Supplementary Note: Side-chain chemistry at the interface between a helical minibinder and a bacterial toxin

The target, a bacterial toxin protein, poses a mixed chemical problem. Its binding site offers a greasy strip, but lysines and arginines crowd its edges. A binder must bury oily side chains against the strip while finding suitable partners for the positive charge around it. The structures and the binding outcomes described here are all computed predictions; none comes from an assay.

Target sequence: MPKYILSTEAQNSLKGIQKFSKENFGKNRTKLYLEELRKQLKALAENPSLGVVREDLKVGFYSHFTGSHTIYYRIPPEYIDIIDVLHQSMDPSRHISN

Starting binder sequence: MSPEERRALEELIRLVERAIDEGSTDAIMDHIFEVLIKFDPDDPDNPFIQEIFRLSDELNRKFRNGESLSEILQELKAILEEN

The predicted pose of the binder on its target:
């Protein structure tokens, strides 16, 4: 099993983050920011207890704040399932708990 | 296929082969993230990067269901051999 899985929704959100950041901050700053997000995902997969319980969204959900974005995930046996990555200003109940 | 696309596909093939042979899948999603960082997913000049993202959805299904990755490996190799 991989240490983490990027869901289709999380991959689409990361693509959107890339596009928005390239348009507003340029290619180099975008690359550095996404590398930092990648490092945060890897660290979270090694220690899933870094996040907080978010059962207000759904049973078994967790979140981890990384500054500009929040990572939403579940913890199946042996890996973490990355459900979405949303900007801190976004309401997760409108994007995740459909 | 561009040389950069070919290298990304070849690395994914090696990682999937390692997962089948040894059960180690740790690097696969990390490689998918690296491809996202390196390539514009909407760039029409890199059509094979879109195939990597499509196959990553199949990888997710296989991982979650505990299914064999052999079919995905065959698809990846076919893309490389045809291009």

The greasy part of the target comprises Ile5 and Leu6 on a strand and Leu14, Leu34, Leu37 and Leu41 on helices, with Tyr4 alongside. Around it lie Lys3, Lys15, Lys22, Lys31, Arg38 and Lys42. The binder is an 83-residue helical protein. In the starting model its second helix supplies Met29, Phe33, Leu36 and Ile37 to the greasy strip, while Asp30 forms salt bridges with the target's Arg38 and Lys42. The third helix adds Phe53, Asn60, Phe63 and Arg64. Each variant below is compared with the best design so far.

1. The first variant combines two edits, proline 41 to aspartate in a loop and phenylalanine 53 to threonine on helix 3. Predicted binding is greatly reduced, so the starting design stays in place. Both original residues pack on the target's Lys15. Asp41 leaves that lysine and only grazes Lys22, while Thr53 hydrogen-bonds to Lys15. Binder Leu36 also loses its packing on the target's Leu14 and Lys15 and its backbone hydrogen bond to Gln18. The pair alone cannot show which edit is responsible.

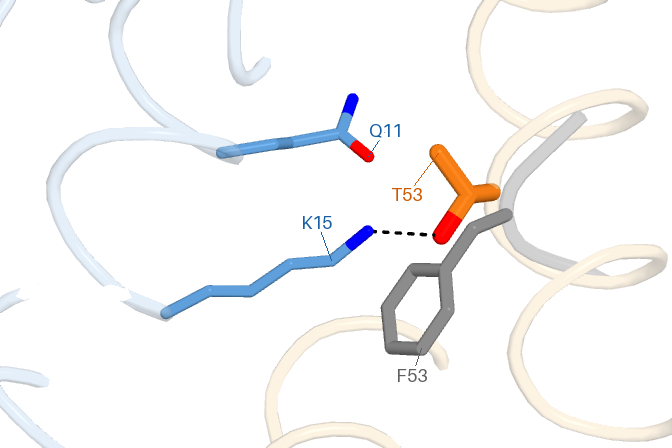
Phenylalanine 53 to threonine, with the old side chain in gray, the new one in orange and the target's Gln11 and Lys15 in blue. Only one of the repeated predictions is pictured each time, with dashes for its possible hydrogen bonds; the description keeps to bonds found in a majority of the models.

2. Here phenylalanine 53 to alanine is the only edit. The variant is expected to be a far weaker binder than the best design so far, and it is not kept. The phenylalanine packs on the target's Lys15; the alanine scarcely reaches Lys15 or Gln11. Leu36 again loses its contacts with the target's Leu14, Lys15 and Gln18. A likely reason is the loss of the large aromatic side chain, which alanine's single methyl group cannot replace.

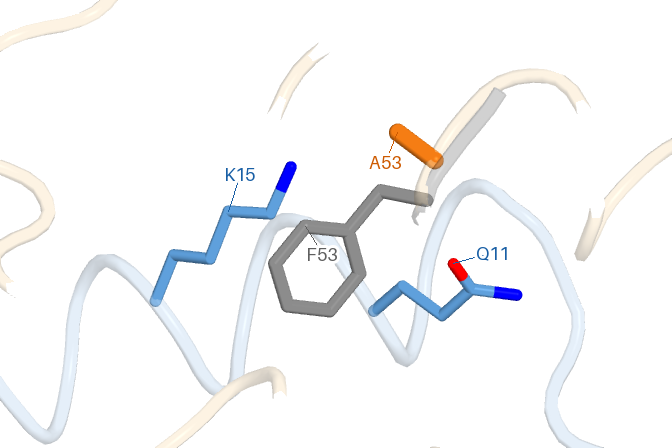
Phenylalanine 53 to alanine, shown beside the target's Gln11 and Lys15.

3. Methionine 29 to tyrosine is a single edit on helix 2. Predicted binding is improved, and Tyr29 is carried forward. Both side chains pack on the target's Tyr4, Ile5 and Leu6. With tyrosine, the backbone of binder Ala27 gains a hydrogen bond with the backbone of the target's Pro2, and Asp30 packs on Pro2 and Tyr4. In exchange, Asp30 gives up its salt bridge with Lys42, Phe33 its packing on Leu6 and Asn60 its packing on Ile5. The gain may reflect how well a broad aromatic ring suits this largely greasy patch.

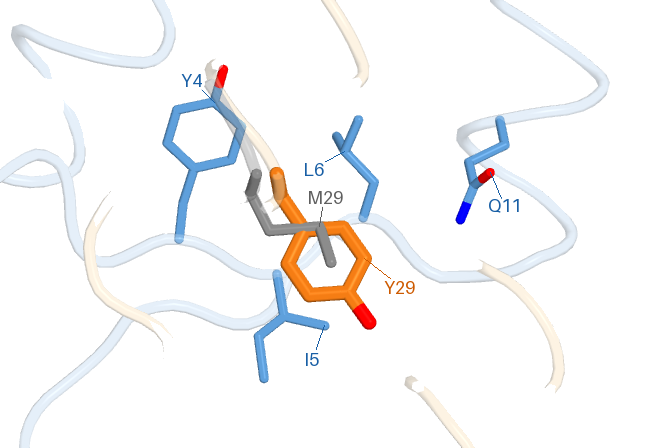
Methionine 29 to tyrosine, with the target's Tyr4, Ile5, Leu6 and Gln11.

4. Lysine 38 to tyrosine on helix 2 is paired with phenylalanine 53 to histidine on helix 3. The predicted effect is negative, and neither edit is kept. Lys38 has no lasting contact with the target, whereas Tyr38 packs on the target's Lys31. His53 loses the contact with Lys15 altogether. Asp30 regains its salt bridge with Lys42, but the backbone bond between Ala27 and the target's Pro2 disappears. Histidine is smaller and more polar than phenylalanine, which may contribute, though the two edits are not separated here.

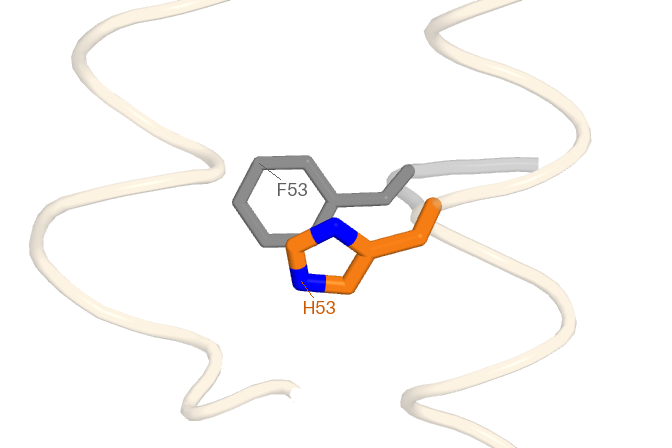
Phenylalanine 53 to histidine, with the old binder laid onto the new pose and no target residue close enough to be drawn.

5. This variant joins phenylalanine 33 to methionine on helix 2 with serine 68 to aspartate in a loop. It is predicted to bind more tightly than the best design so far, and both edits are carried forward. Phe33 packs on the target's Leu14, Leu34, Leu37, Arg38 and Leu41. Met33 keeps Leu14, Arg38 and Leu41, gives up Leu34 and Leu37, and adds Tyr4 and Leu6. Residue 68 has no steady contact with the target before or after. Methionine's slim, flexible side chain may suit the greasy pocket, but the pair leaves the credit unassigned.

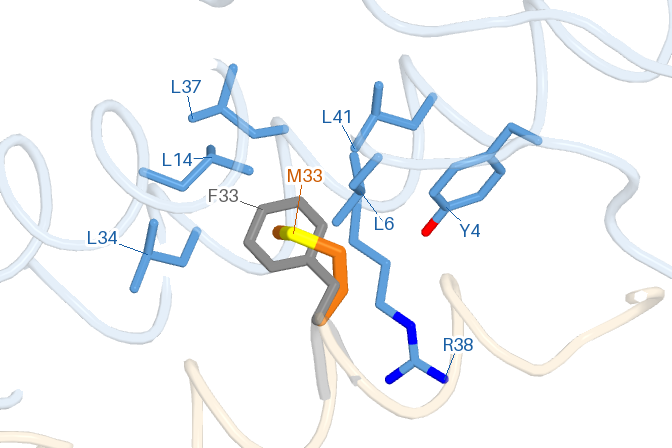
Phenylalanine 33 to methionine, among the target's Tyr4, Leu6, Leu14, Leu34, Leu37, Arg38 and Leu41.

6. Lysine 38 to tyrosine now stands alone. It is predicted to destabilize the complex strongly, and Lys38 is retained. The new tyrosine packs on the target's Lys31, and binder Glu4 gains a salt bridge with that same lysine. Further along, however, the Ala27 backbone bond with the target's Pro2 is lost, as are the packing of Asp26 on Met1 and of Tyr29 on Ile5. The added contacts would suggest a gain, so the contact changes do not clearly explain the size of the loss.

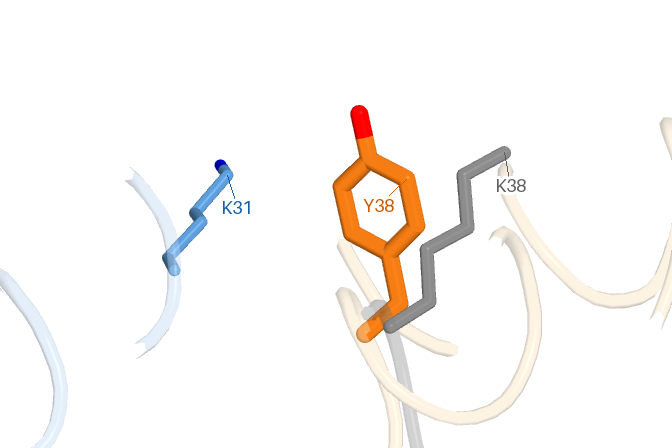
Lysine 38 to tyrosine, with the target's Lys31.

7. Asparagine 60 to glycine removes a side chain from helix 3. Predicted binding is essentially unchanged, and the best design so far keeps its asparagine. Asn60 packs on the target's Ile5 and its side chain hydrogen-bonds to the backbone of Leu6; Gly60 retains only a faint touch on Ile5. Tyr29 gains a backbone hydrogen bond to Tyr4 and Asp57 one to the backbone of Thr8, while Asp30 and Met33 lose contacts with Tyr4. These gains may offset the missing amide.

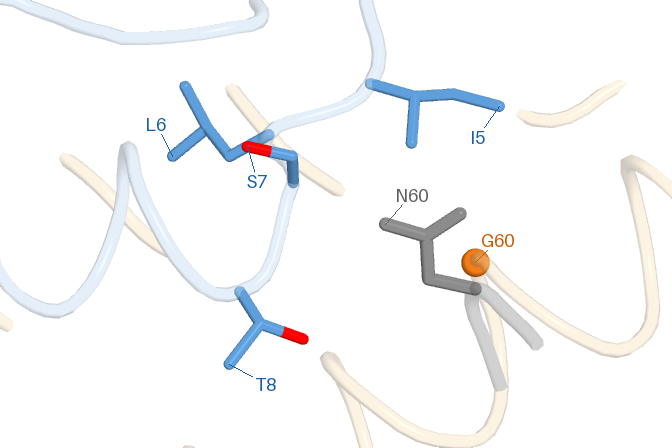
Asparagine 60 to glycine, with the target's Ile5, Leu6, Ser7 and Thr8.

8. Alanine 27 to glycine, in the loop before helix 2, is combined with asparagine 60 to glutamine. Predicted binding is improved, and both edits are carried forward. Gly27 preserves the backbone bond with the target's Pro2. Gln60 exchanges the contacts with Ile5 and Leu6 for packing on Ser7 and a hydrogen bond to Thr8. Tyr29 also gains a backbone hydrogen bond to Tyr4, though Asp57 loses its bond to Gln11. Glutamine's longer side chain plausibly helps it reach Thr8; how much each edit contributes remains open.

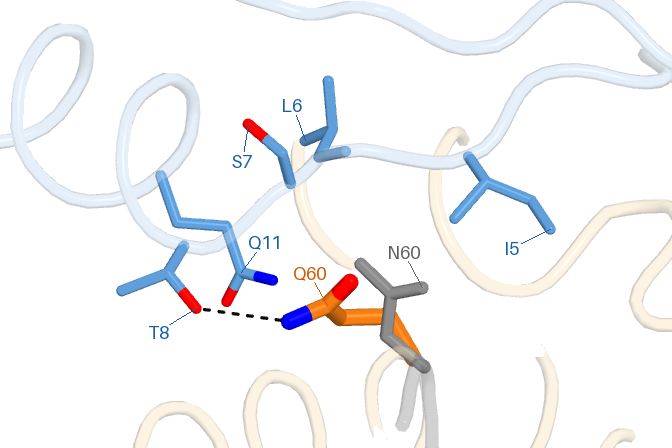
Asparagine 60 to glutamine, near the target's Ile5, Leu6, Ser7, Thr8 and Gln11.

9. Leucine 36 to isoleucine on helix 2 accompanies aspartate 40 to glutamate in the following loop. The variant is predicted to bind about as well as the best design so far, which stays as it is. Ile36 still packs on the target's Leu14, Lys15 and Gln18 and keeps the backbone hydrogen bond to Gln18, losing only Leu34. Glu40 maintains the salt bridge with Lys22. Both replacements preserve the character of the original, greasy in one case and acidic in the other, which fits the flat result.

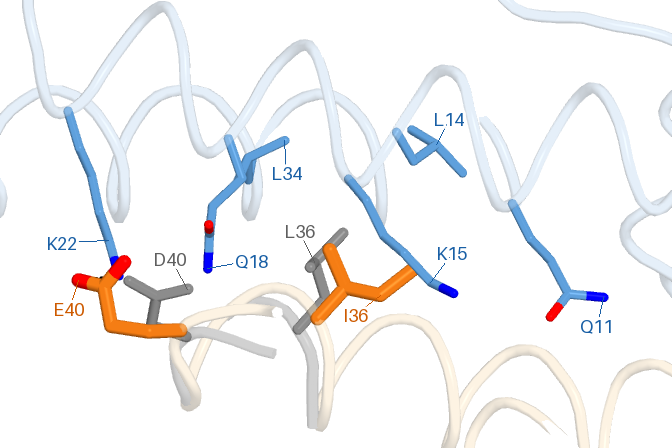
Leucine 36 to isoleucine and aspartate 40 to glutamate, with the target's Gln11, Leu14, Lys15, Gln18, Lys22 and Leu34.

10. Aspartate 40 to serine is tried with arginine 61 to serine on helix 3. No real change in predicted binding follows, and neither edit is adopted. Ser40 replaces the salt bridge to the target's Lys22 with a hydrogen bond to the same lysine. Arg61 only brushes Thr8 to begin with, and Ser61 has no steady contact. A polar partner for Lys22 may be sufficient here, without a full negative charge.

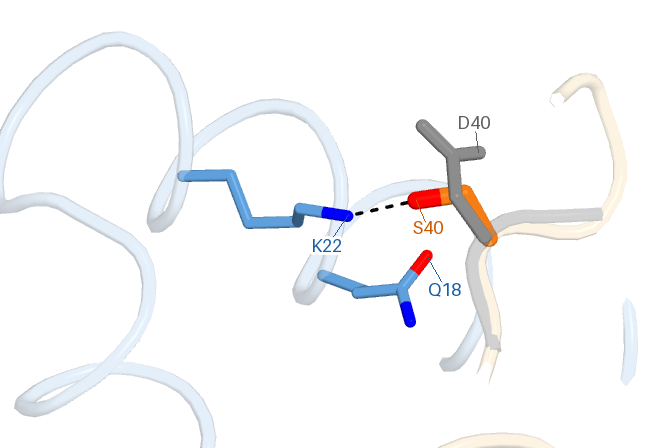
Aspartate 40 to serine, with the target's Gln18 and Lys22.

11. Arginine 18 to leucine on helix 1 is joined by arginine 64 to glutamine on helix 3. Predicted binding stays level with the best design so far, which is not replaced. Leu18 packs on the target's Met1, just as Arg18 does. Arg64 forms a salt bridge with Asp81 but also sits near the like-charged Arg74; Gln64 instead hydrogen-bonds to Tyr79. Losing an attraction and a repulsion together may leave little net effect.

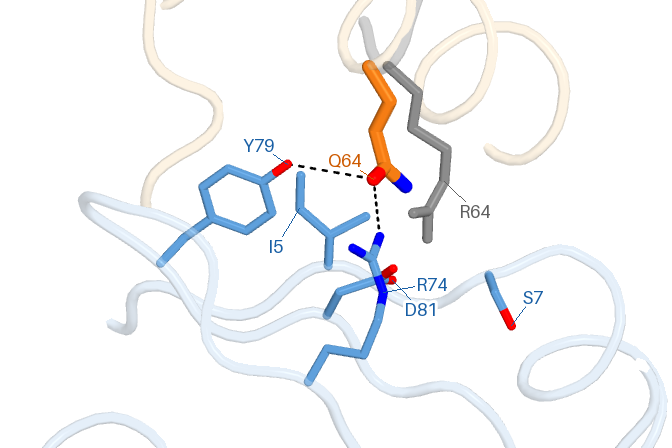
Arginine 64 to glutamine, with the target's Ile5, Ser7, Arg74, Tyr79 and Asp81.

12. Tyrosine 29 to phenylalanine is combined with aspartate 57 to glutamate on helix 3. The predicted effect is neutral, and the best design so far is retained. Phe29 keeps the packing on the target's Tyr4, Ile5 and Leu6, although the backbone hydrogen bond to Tyr4 is gone. Glu57 still packs on and hydrogen-bonds to Thr8, and its backbone gains a bond to Gln11. The aromatic ring, common to both residues at position 29, seems to matter more than the hydroxyl.

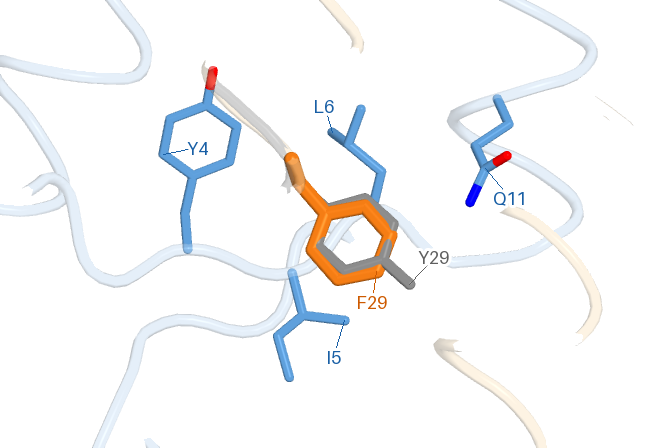
Tyrosine 29 to phenylalanine in the variant that also carries glutamate 57, with the target's Tyr4, Ile5, Leu6 and Gln11.

13. Tyrosine 29 to phenylalanine returns, this time with glutamine 60 to valine. Once more the predicted binding is much the same, and neither edit is carried forward. Phe29 again packs on the target's Tyr4, Ile5 and Leu6 without the backbone bond to Tyr4. Val60 keeps the packing on Ser7 but loses the hydrogen bond to Thr8, while Arg64 gains packing on Ser7. That new contact may partly compensate for the missing polar one.

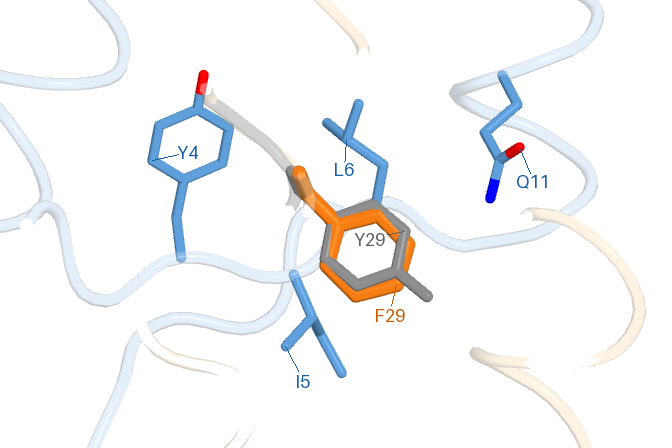
Tyrosine 29 to phenylalanine in the variant that also carries valine 60, with the target's Tyr4, Ile5, Leu6 and Gln11.

14. Two loop residues change together, aspartate 26 to tyrosine and aspartate 40 to tyrosine. The variant is expected to be a weaker binder than the best design so far and is set aside. Tyr26 packs on the target's Lys3, as Asp26 does. Tyr40 loses the salt bridge with Lys22, though its backbone bonds to Gln18. Pro41 picks up packing on Lys27 and Lys31, while Met33 loses Leu41. Removing two negative charges from a binder facing so many lysines may be costly, but the pair does not show where.

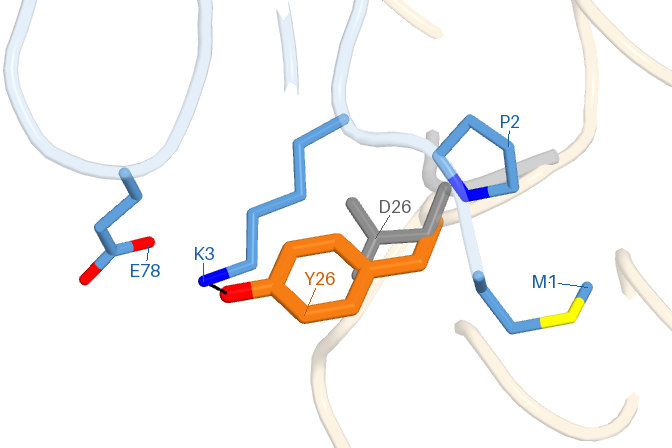
Aspartate 26 to tyrosine, with the target's Met1, Pro2, Lys3 and Glu78.

15. Glycine 27 to asparagine is paired with arginine 64 to lysine. Predicted binding falls sharply, and both original residues stay. Asn27 loses the backbone bond with the target's Pro2 and merely skims Met1. Lys64 has no steady contact, so the salt bridge with Asp81 goes, along with the nearby repulsion from Arg74. Arg18 and Leu36 also lose packing on Met1 and Leu34. A bulkier side chain at position 27 may disturb the close backbone pairing, although the edit at 64 could share the blame.

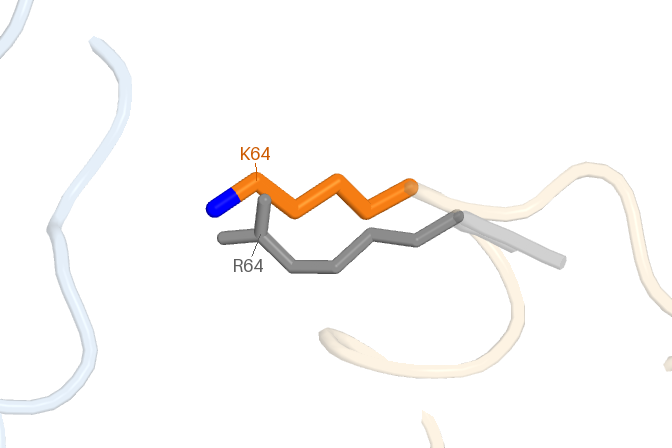
Arginine 64 to lysine, with the old binder laid onto the new pose and no target residue close enough to be drawn.

16. Glycine 27 to glutamine appears with aspartate 40 to glutamine. This pair, too, is predicted to destabilize the complex strongly, and the best design so far is unaltered. Gln27 has no steady contact and the backbone bond with the target's Pro2 is absent. Gln40 trades the salt bridge with Lys22 for packing on Gln18, Lys27 and Thr30 and a backbone bond to Lys27. Tyr29 loses its backbone bond to Tyr4. Side-chain bulk at position 27 is again a plausible cause, but not an isolated one.

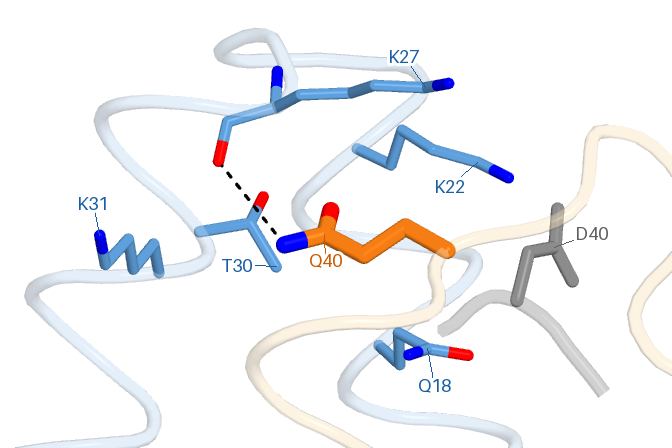
Aspartate 40 to glutamine, with the target's Gln18, Lys22, Lys27, Thr30 and Lys31.

17. Proline 41 to glutamate is made alongside glutamine 60 to asparagine. The predicted effect is negative, so neither is kept. Glu41 still packs on the target's Lys15. Asn60 gives up Ser7 and Thr8 and bonds to the backbone of Leu6 instead. Tyr29 loses its backbone bond to Tyr4, Leu36 its packing on Leu34 and Phe63 its packing on Tyr79. The shorter amide's failure to reach Thr8 may play a part, but the two edits remain entangled.

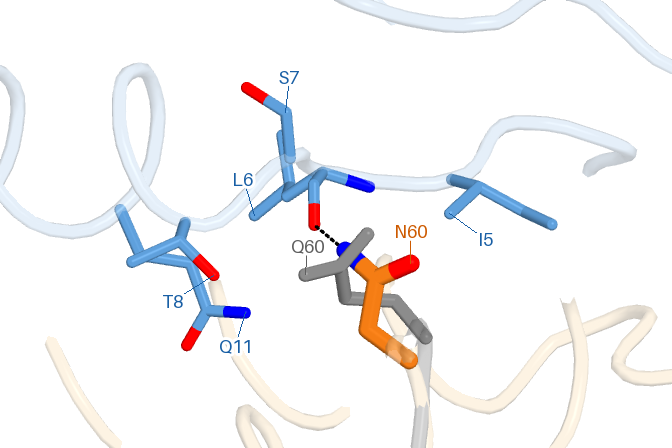
Glutamine 60 to asparagine, with the target's Ile5, Leu6, Ser7, Thr8 and Gln11.

18. Leucine 15 to tyrosine on helix 1 is combined with glutamate 34 to glutamine on helix 2. The variant is predicted to bind much more weakly than the best design so far, and it is not adopted. Leu15 packs on the target's Met1; Tyr15 finds no steady contact, and Arg18 loses Met1 as well. Gln34 still packs on Arg38, but without a negative charge to set against it. The backbone bonds from Gly27 to Pro2 and from Tyr29 to Tyr4 also vanish. Which edit starts these losses is unresolved.

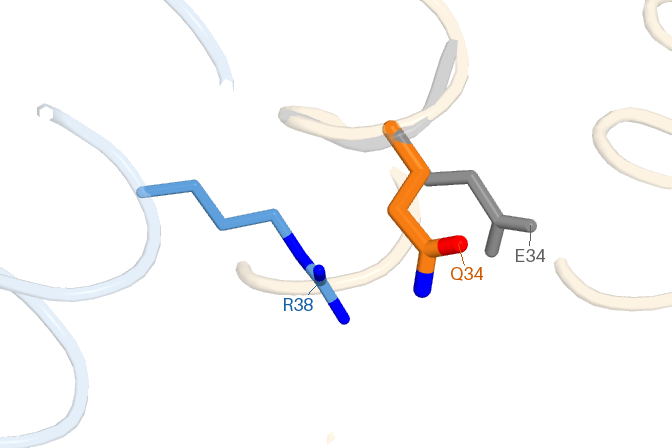
Glutamate 34 to glutamine, with the target's Arg38.

The overall best is therefore the design that carries Gly27, Tyr29, Met33, Gln60 and Asp68. It is predicted to bind far more tightly than the starting design.

Final binder sequence: MSPEERRALEELIRLVERAIDEGSTDGIYDHIMEVLIKFDPDDPDNPFIQEIFRLSDELQRKFRNGEDLSEILQELKAILEEN

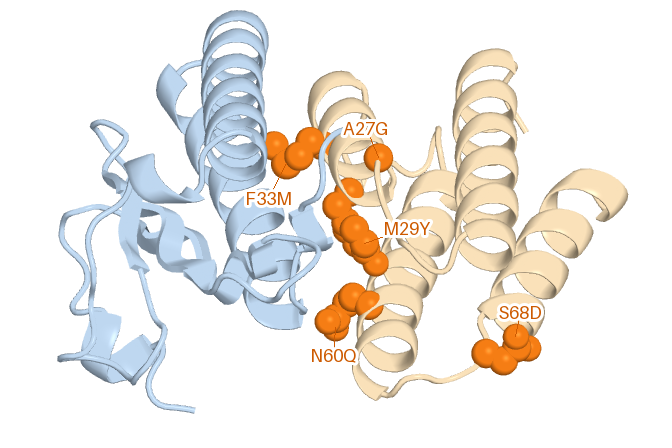
The whole final complex, with the target in pale blue, the binder in pale orange and the side chains that differ from the start as orange spheres.

What this target wants from a binder, as far as the predictions favor, is a greasy, partly aromatic face with polar or acidic groups at its rim. Position 53 gives the clearest lesson: phenylalanine over the target's Lys15 is favored, alanine alone is strongly disfavored, and threonine and histidine appear only in weaker pairs. Position 29 favors an aromatic ring against Tyr4, Ile5 and Leu6; tyrosine improves on methionine, and phenylalanine seems equivalent. Position 33 accepts methionine among the leucines, and position 36 accepts leucine or isoleucine.

Near the target's Pro2, position 27 appears to need a small residue, alanine or glycine, that allows the backbone bond. Asparagine and glutamine there coincide with large losses, though always beside a second edit. Position 60 is more forgiving: glutamine reaches Thr8 and belongs to the best design, yet glycine matches asparagine in the earlier background and valine costs little in the later one.

For the positive rim, the predictions favor keeping Asp30 near Arg38 and a small polar or acidic residue at position 40 near Lys22. Aspartate, glutamate and serine serve there, while tyrosine and glutamine occur only in weaker pairs. Glutamine can stand in for arginine at position 64, but lysine there is doubtful. Tyrosine at position 38 is best avoided, despite its contact with Lys31. Changes at Leu15, Glu34 and Pro41 call for caution, since each has been tried only in weaker combinations. A new contact is not enough by itself if the backbone bonds and greasy packing elsewhere are lost.